The target was an SseB family protein from Corallococcus, possibly a single domain of it.

Target sequence: MEMAEMGKDEFVQKVAERLARMPKDTAPTGEPYHLLEAATADGELLGQFWMEGPEGGLPVFQSRADALMAVRCMPLPSELGGYAEAAERWHIRALSGDEFRYFFLNPHVTLYVVLTVLESGIETRPL

Starting minibinder: SEEAADRMLRAFAEMLREIIENLIADYKIELRVLPKQGVSEEIIKKYERYLKDAQEFLQDIEIYLAS

Modelled complex:
């Protein structure tokens, strides 16, 4: 069997092709904002959102890619406390237009766009 | 230097592998839960395509890293 190999020039080209095809708005509803919802290891959604924005506000991401980068850098729900014992990972949830409107118009919820996630904290702006 | 650039590209590939692995996990979760929520078959097929594309991307990354 011939072993598959790839040089750096071919890799760079394939990465560029893959990123160009990658959906920027991967939500099934077409909305660009994503949030994090606690989930079990088996993928059961628990209805608890990551609410660690300023003043307990709801951080949202402008793309799935931003959310993926953030999840890589942040603690698990079990490490933060206040989440169900079964909460073992973050699920990146795309907001539908109706869900976004609901949160945006809710006077008890403040939305913040995540600009940067560091181990020391998050950088946001109000939405 | 060329050696430093090669080292940086490899580090980038390792970072990208981790990102794509997380994306694949999220798509698999979506495919398990969305049918229970009654979303259309069109949406499910869209996520199946996204998962397949991400798995192919991961394969490309892994071939490079093994090379």

Every structure here was modelled, and every effect came from comparing predicted interfaces rather than from measurement.

The first candidate carried L23Y in the binder's first helix, where the leucine lay against target residues R64 and L68. The replacement was predicted to be deleterious, and the starting design remained the incumbent, the best design so far. The candidate could not be placed reliably on the target, so its contacts were unknown. A tyrosine is longer than a leucine and ends in a polar hydroxyl, and it may have overfilled the space.

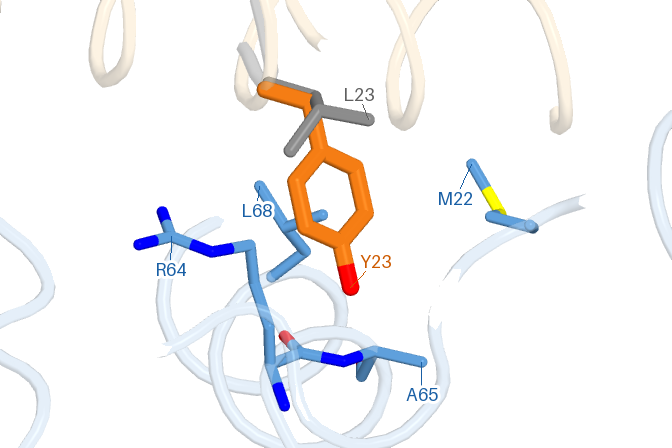
L23Y is overlaid on the incumbent's pose near target M22, R64, A65 and L68, with the old side chain in gray, the new one in orange and target residues in blue. Throughout, dashed lines are the polar contacts of just the one model drawn; the text counts only contacts that most of the models share.

I29N changed an isoleucine farther along that helix, which rested on the target's G43 and H91. This candidate was a poorer predicted binder, and its position on the target was uncertain. A loop glycine and a histidine ring offer fairly flat surfaces for a hydrocarbon side chain to cover, and a polar amide probably covered them less well.

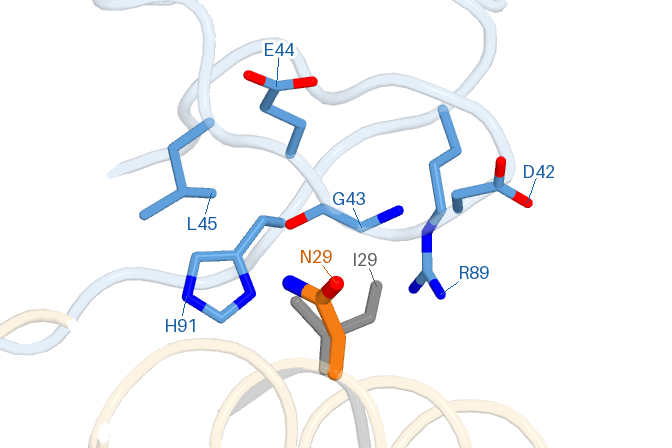
I29N is superimposed on the incumbent's pose among target D42, G43, E44, L45, R89 and H91.

In the binder's second helix, I61W replaced a residue that touched F11, in a helix near the target's N terminus. The prediction was deleterious, with no dependable arrangement of the two chains. Tryptophan kept the position hydrophobic, so the likelier difficulty was shape: its broad, rigid ring may not have fitted where isoleucine did.

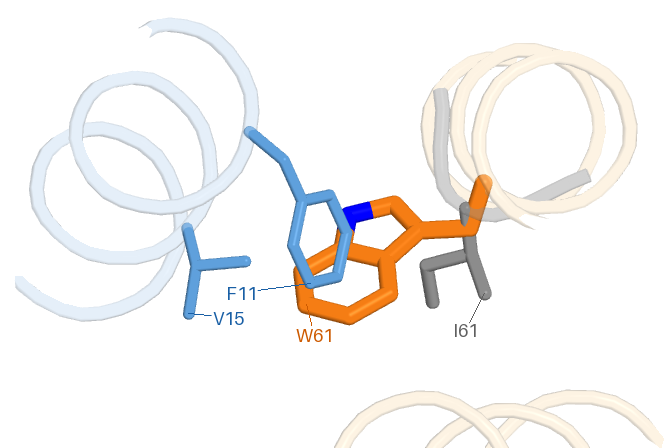
I61W is shown in the incumbent's pose beside target F11 and V15.

L9E put a charge in place of a first-helix leucine that nestled against target K8, F11 and V12. It was predicted to be deleterious and left the binding mode unresolved. Glutamate could in principle have paired with K8, but the cost of stripping water from a carboxylate beside F11 and V12 probably outweighed that attraction.

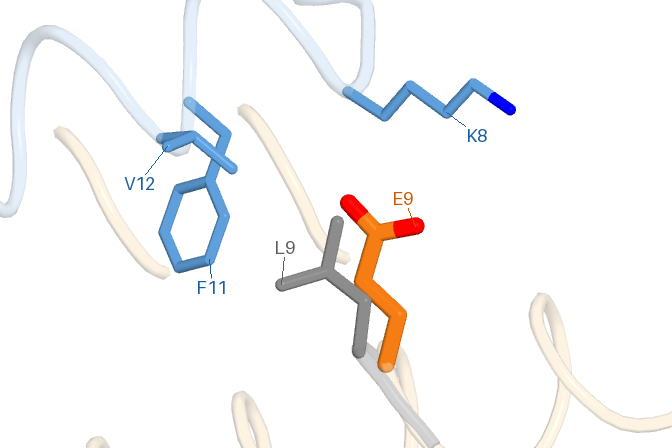
L9E is overlaid on the incumbent's pose with target K8, F11 and V12.

The next candidate, V33S, altered a first-helix valine that only grazed the target's loop residues G43 and L45. The result was a poorer predicted binder with no trustworthy placement. Such light contact explained little, although even a small hydrophobic cover over L45 may have been useful, and serine is also a weak helix former.

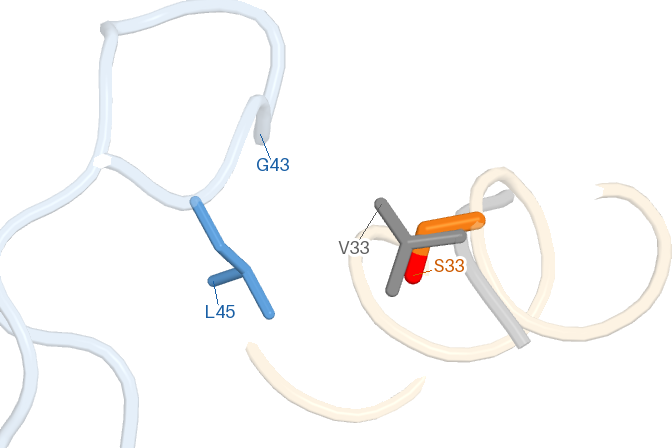
V33S is set into the incumbent's pose near target G43 and L45.

Y64K replaced the tyrosine near the end of the second helix, whose ring spread across target M6, G7, K8 and F11. This replacement was predicted to be deleterious, and the model did not settle on a complex. A narrow, flexible lysine was unlikely to reproduce the fit of the ring, and it would have brought a positive charge close to K8.

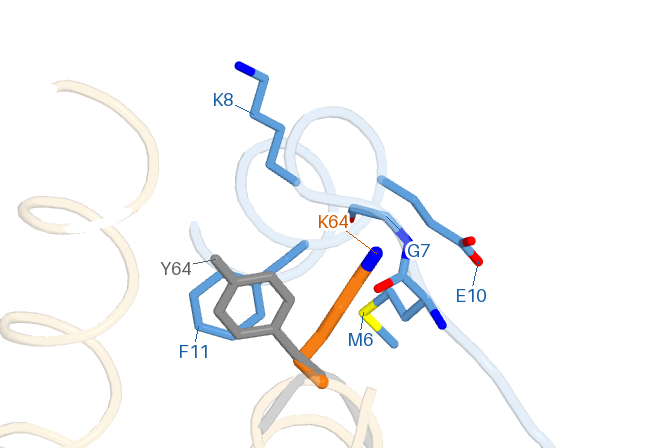
Y64K is superimposed on the incumbent's pose by target M6, G7, K8, E10 and F11.

Y64W tested a larger ring against the same patch, from target M6 to F11. It too gave a poorer predicted binder whose docking was uncertain. Taken with the lysine result, this suggested that the site favored the particular dimensions of tyrosine, and that aromatic character alone was insufficient.

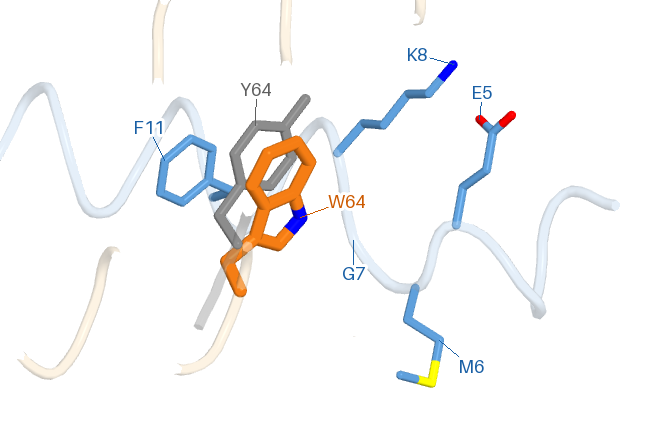
Y64W is shown with target E5, M6, G7, K8 and F11.

One candidate combined L16F, I19V, V33F and Y64A. In the incumbent, L16 touched target V15, I19 lay on L68 and M69 of another target helix, V33 brushed G43 and L45, and Y64 covered the patch around G7. The combination was predicted to be deleterious and produced no reliable complex. Two side chains grew and two shrank, so both crowding and cavities were possible. Losing the Y64 ring was consistent with the earlier results, but no single replacement could be blamed.

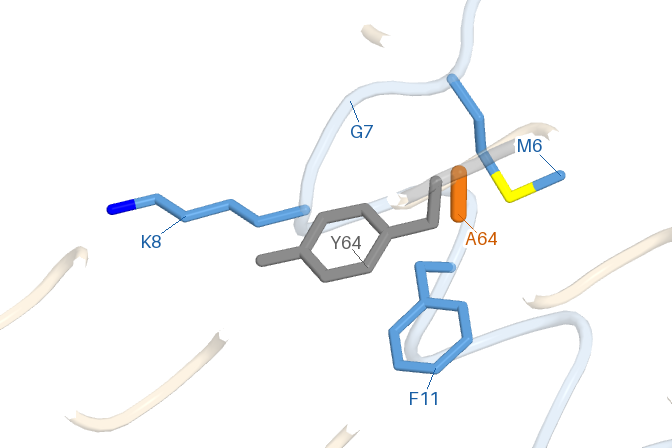
Y64A is overlaid on the incumbent's pose next to target M6, G7, K8 and F11.

F57W enlarged a second-helix phenylalanine that sat against V15, R18 and L19 on one face of a target helix. The candidate was a poorer predicted binder, and no credible pose emerged. Phenylalanine suited both the aliphatic residues and the hydrocarbon stem of the arginine, and the extra bulk of tryptophan may have held the helices apart.

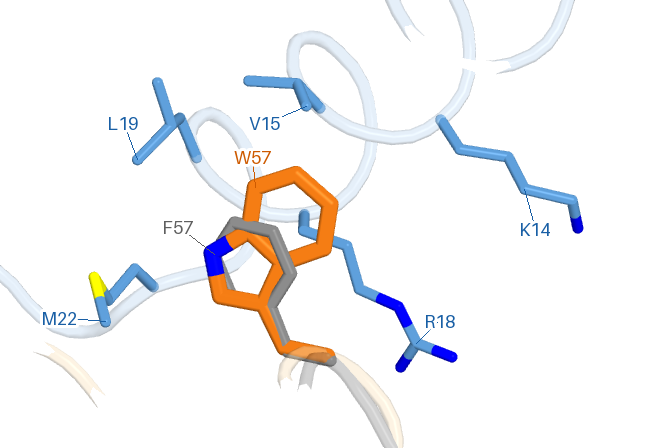
F57W is placed in the incumbent's pose among target K14, V15, R18, L19 and M22.

I20A trimmed a first-helix residue that had no persistent contact with the target. The replacement was predicted to be deleterious, and the binder's placement became uncertain. No lost contact accounted for this. The isoleucine may have supported the packing between the binder's own helices, which holds the interface residues in position.

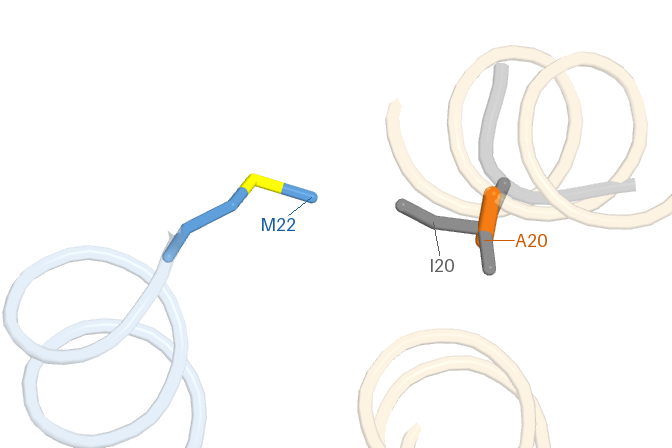
I20A is superimposed on the incumbent's pose near target M22.

D6F, A13Y, Y50Q and I61S were then tried together. The binder's D6 had formed a salt bridge with target K8, A13 and I61 had both touched F11, and Y50 had rested on the loop residue P23. This set made a poorer predicted binder, without a dependable pose. It removed a charge pair, took a ring away from a proline, and changed the side chains around F11 in opposite directions. Any of these could have contributed.

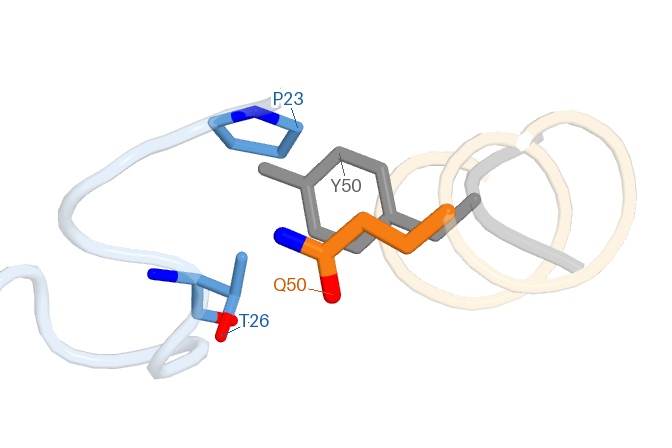
Y50Q is overlaid on the incumbent's pose beside target P23 and T26.

M8E replaced a methionine early in the first helix that made no steady contact with the target. It was predicted to be beneficial, and this candidate became the incumbent. The glutamate did not engage the target either, but far away the binder's K46 and Y50 gained contact with target P28. The contacts offered no direct explanation. Glutamate may have suited an exposed helical position better, or complemented the positive charge of nearby residues.

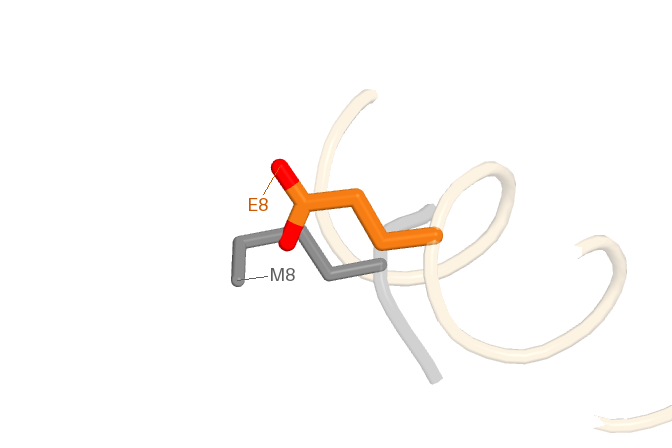
M8E is shown with no target residue close enough to be drawn.

On that background, N22Y changed an asparagine in the middle of the first helix that only skimmed target L68, V71 and R89. The candidate was a better predicted binder and took over as incumbent, carrying M8E with it. The tyrosine now lay firmly against those same residues and formed a hydrogen bond to the backbone of W90, in a target strand. Meanwhile the binder's K46, Y47 and Y50 lost contact with P28. The ring probably filled space that asparagine had left open, while its hydroxyl found a polar partner, and this apparently outweighed the loss. Unlike the neighboring position 23, this site seemed to have room to spare.

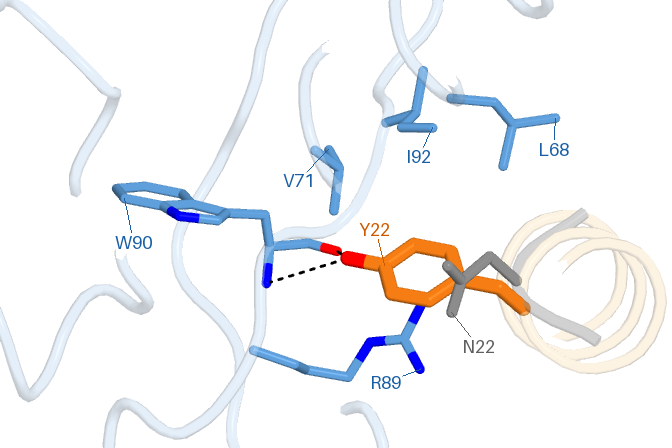
N22Y is shown with target L68, V71, R89, W90 and I92.

A4M lengthened an alanine near the binder's N terminus that had no regular contact with the target. It was predicted to be strongly deleterious, and the complex could no longer be modelled with confidence. Nothing in the incumbent's contacts explained so large an effect.

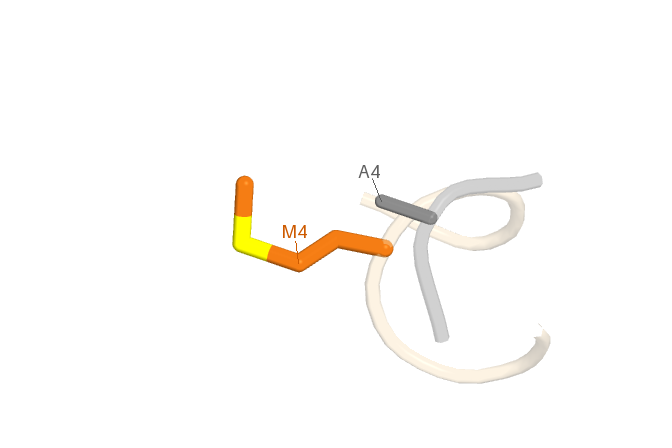
A4M is shown without target residues, as none lies close enough.

Another candidate brought together E2D, Q37H, F57I and Y64K. In the incumbent, E2 paired with target K8, Q37 lightly touched R93 and E99, F57 lay on V15 and R18, and Y64 covered M6, G7, K8 and F11. It was a much poorer predicted binder, with no secure placement. Two aromatic rings left the interface at once, and Y64K had already been unfavorable alone on the starting design. That made it a reasonable suspect, though the effects could not be separated here.

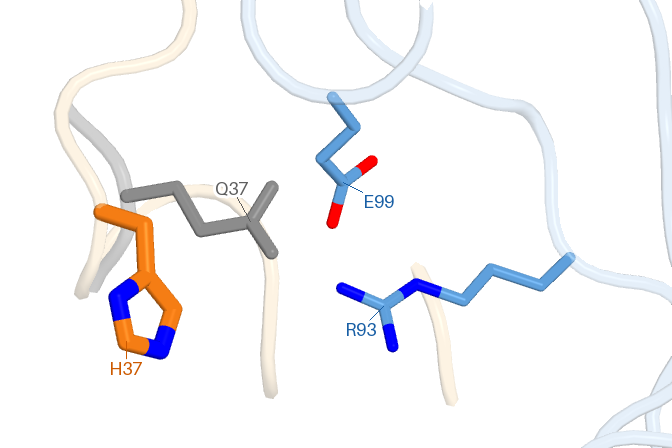
Q37H is superimposed on the incumbent's pose near target R93 and E99.

I61T substituted a smaller, more polar residue for the isoleucine against target F11. The prediction was strongly deleterious, and the binding mode was unresolved. Threonine keeps the branching of isoleucine but offers less hydrocarbon surface. Since tryptophan had also fared poorly, as had the combination containing serine, F11 appeared to favor a medium-sized aliphatic partner here.

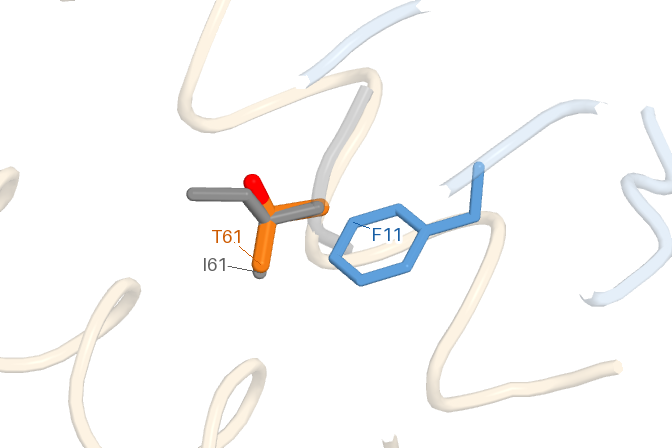
I61T is overlaid on the incumbent's pose against target F11.

A4M, E30D, Q37E and R49Q were introduced as a group. In the incumbent, E30 lay against target H91 and hydrogen bonded to it, Q37 was in marginal contact with R93 and E99, and neither A4 nor the second-helix R49 touched the target consistently. The group was predicted to be beneficial, and all four replacements passed into the new incumbent.

D30 kept the hydrogen bond to H91 and formed a salt bridge with target R64, a pairing that E30 had shown in the starting design but not in the design just displaced. M4, E37 and Q49 made no lasting target contacts. Elsewhere, the binder's V33 settled onto L45, and I43 onto P28 and T29. The shorter aspartate may have held its carboxylate more precisely between R64 and H91, but it was never tested alone and could not be given the credit. A4M had been strongly unfavorable by itself, so its predicted effect evidently depended on the surrounding sequence.

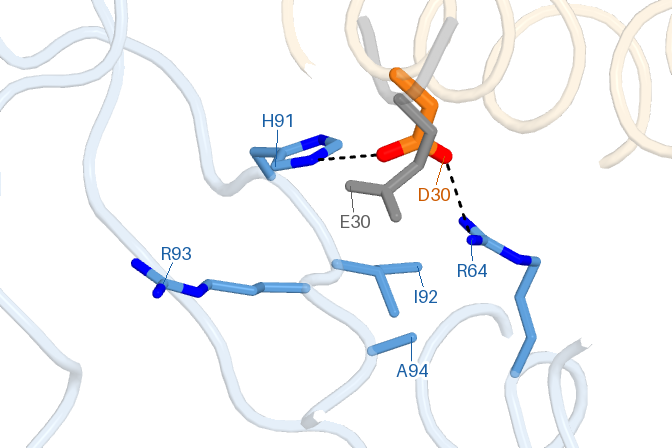
E30D is shown with target R64, H91, I92, R93 and A94.

E2R reversed the charge of a residue at the start of the first helix that formed a salt bridge with target K8. The candidate was a poorer predicted binder, and the incumbent stayed. The arginine made no steady contact with the target, and the binder's I43 also slipped off P28. The likely cause was the exchange of an attractive charge pair for two like charges.

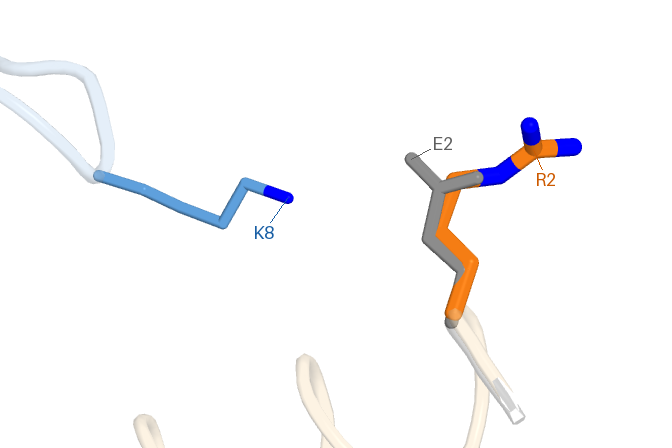
E2R is shown beside target K8.

I29L swapped one isomer for another at the position touching target G43, L45 and H91. It was predicted to be strongly deleterious. The leucine still reached G43 and H91 but missed L45. Other contacts also fell away: the binder's Y22 left L68, L23 left R64, and I43 left T29. Moving a branch point seemed to have shifted how the binder sat on the target. Together with I29N, this suggested that the site favored the shape of isoleucine as well as its hydrophobicity.

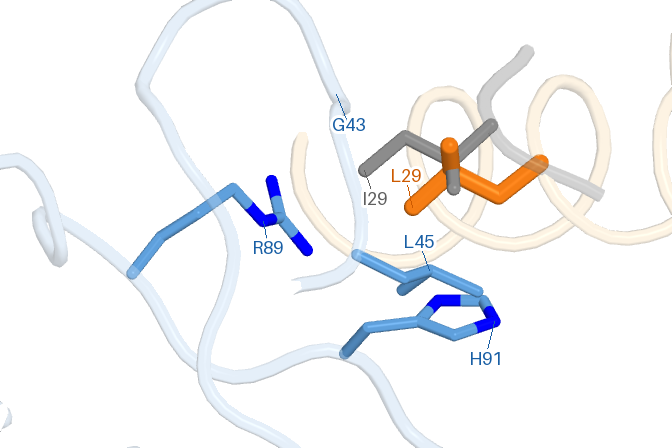
I29L is shown with target G43, L45, R89 and H91.

The best design overall carried A4M, M8E, N22Y, E30D, Q37E and R49Q. It was a far better predicted binder than the starting design, and its interface was modelled with confidence.

Final sequence: SEEMADRELRAFAEMLREIIEYLIADYKIDLRVLPKEGVSEEIIKKYEQYLKDAQEFLQDIEIYLAS

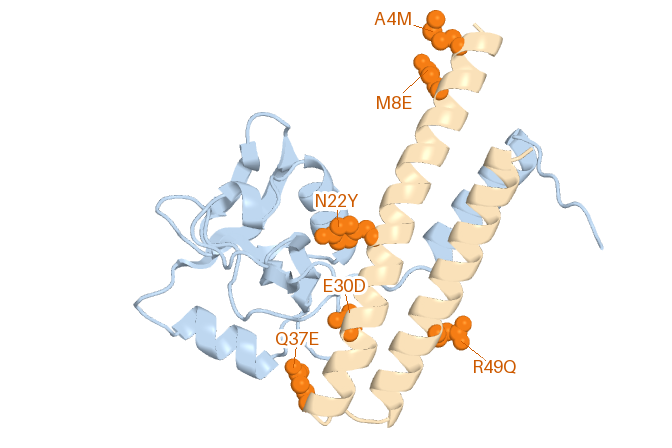
The final complex is shown with the target in pale blue, the binder in pale orange and the side chains that differ from the start as orange spheres.

The predictions favored a binder with closely fitted hydrophobic side chains along the target helix from K8 to L19. Binder L9, A13, I61 and Y64 surrounded F11, while L16 and F57 covered V15. Where these positions were tested singly, the original aliphatic residues at 9 and 61 and the original rings at 57 and 64 were preferred. Against the target's other helix and the adjoining strand, the favored design used I19 and L23 on L68, a tyrosine at 22 reaching the W90 backbone, and isoleucine at 29 against G43, L45 and H91. Valine at 33 added cover over L45, and the second helix met the loop prolines P23 and P28 through residues including I43 and Y50.

Around this core, the modelled interface matched the target's basic residues with acidic ones: binder E2 and D6 with K8, E56 and D60 with R18, E18 with R72, D26 with R64 and R89, and D30 with R64. Only the pairing at position 2 was probed by a single replacement. The predictions argued against placing positive charge near K8, making the hydrophobic contacts polar, enlarging side chains that already fitted, and trimming I20. Added bulk was favored at position 22, where a small residue had left target surface within reach but largely uncovered.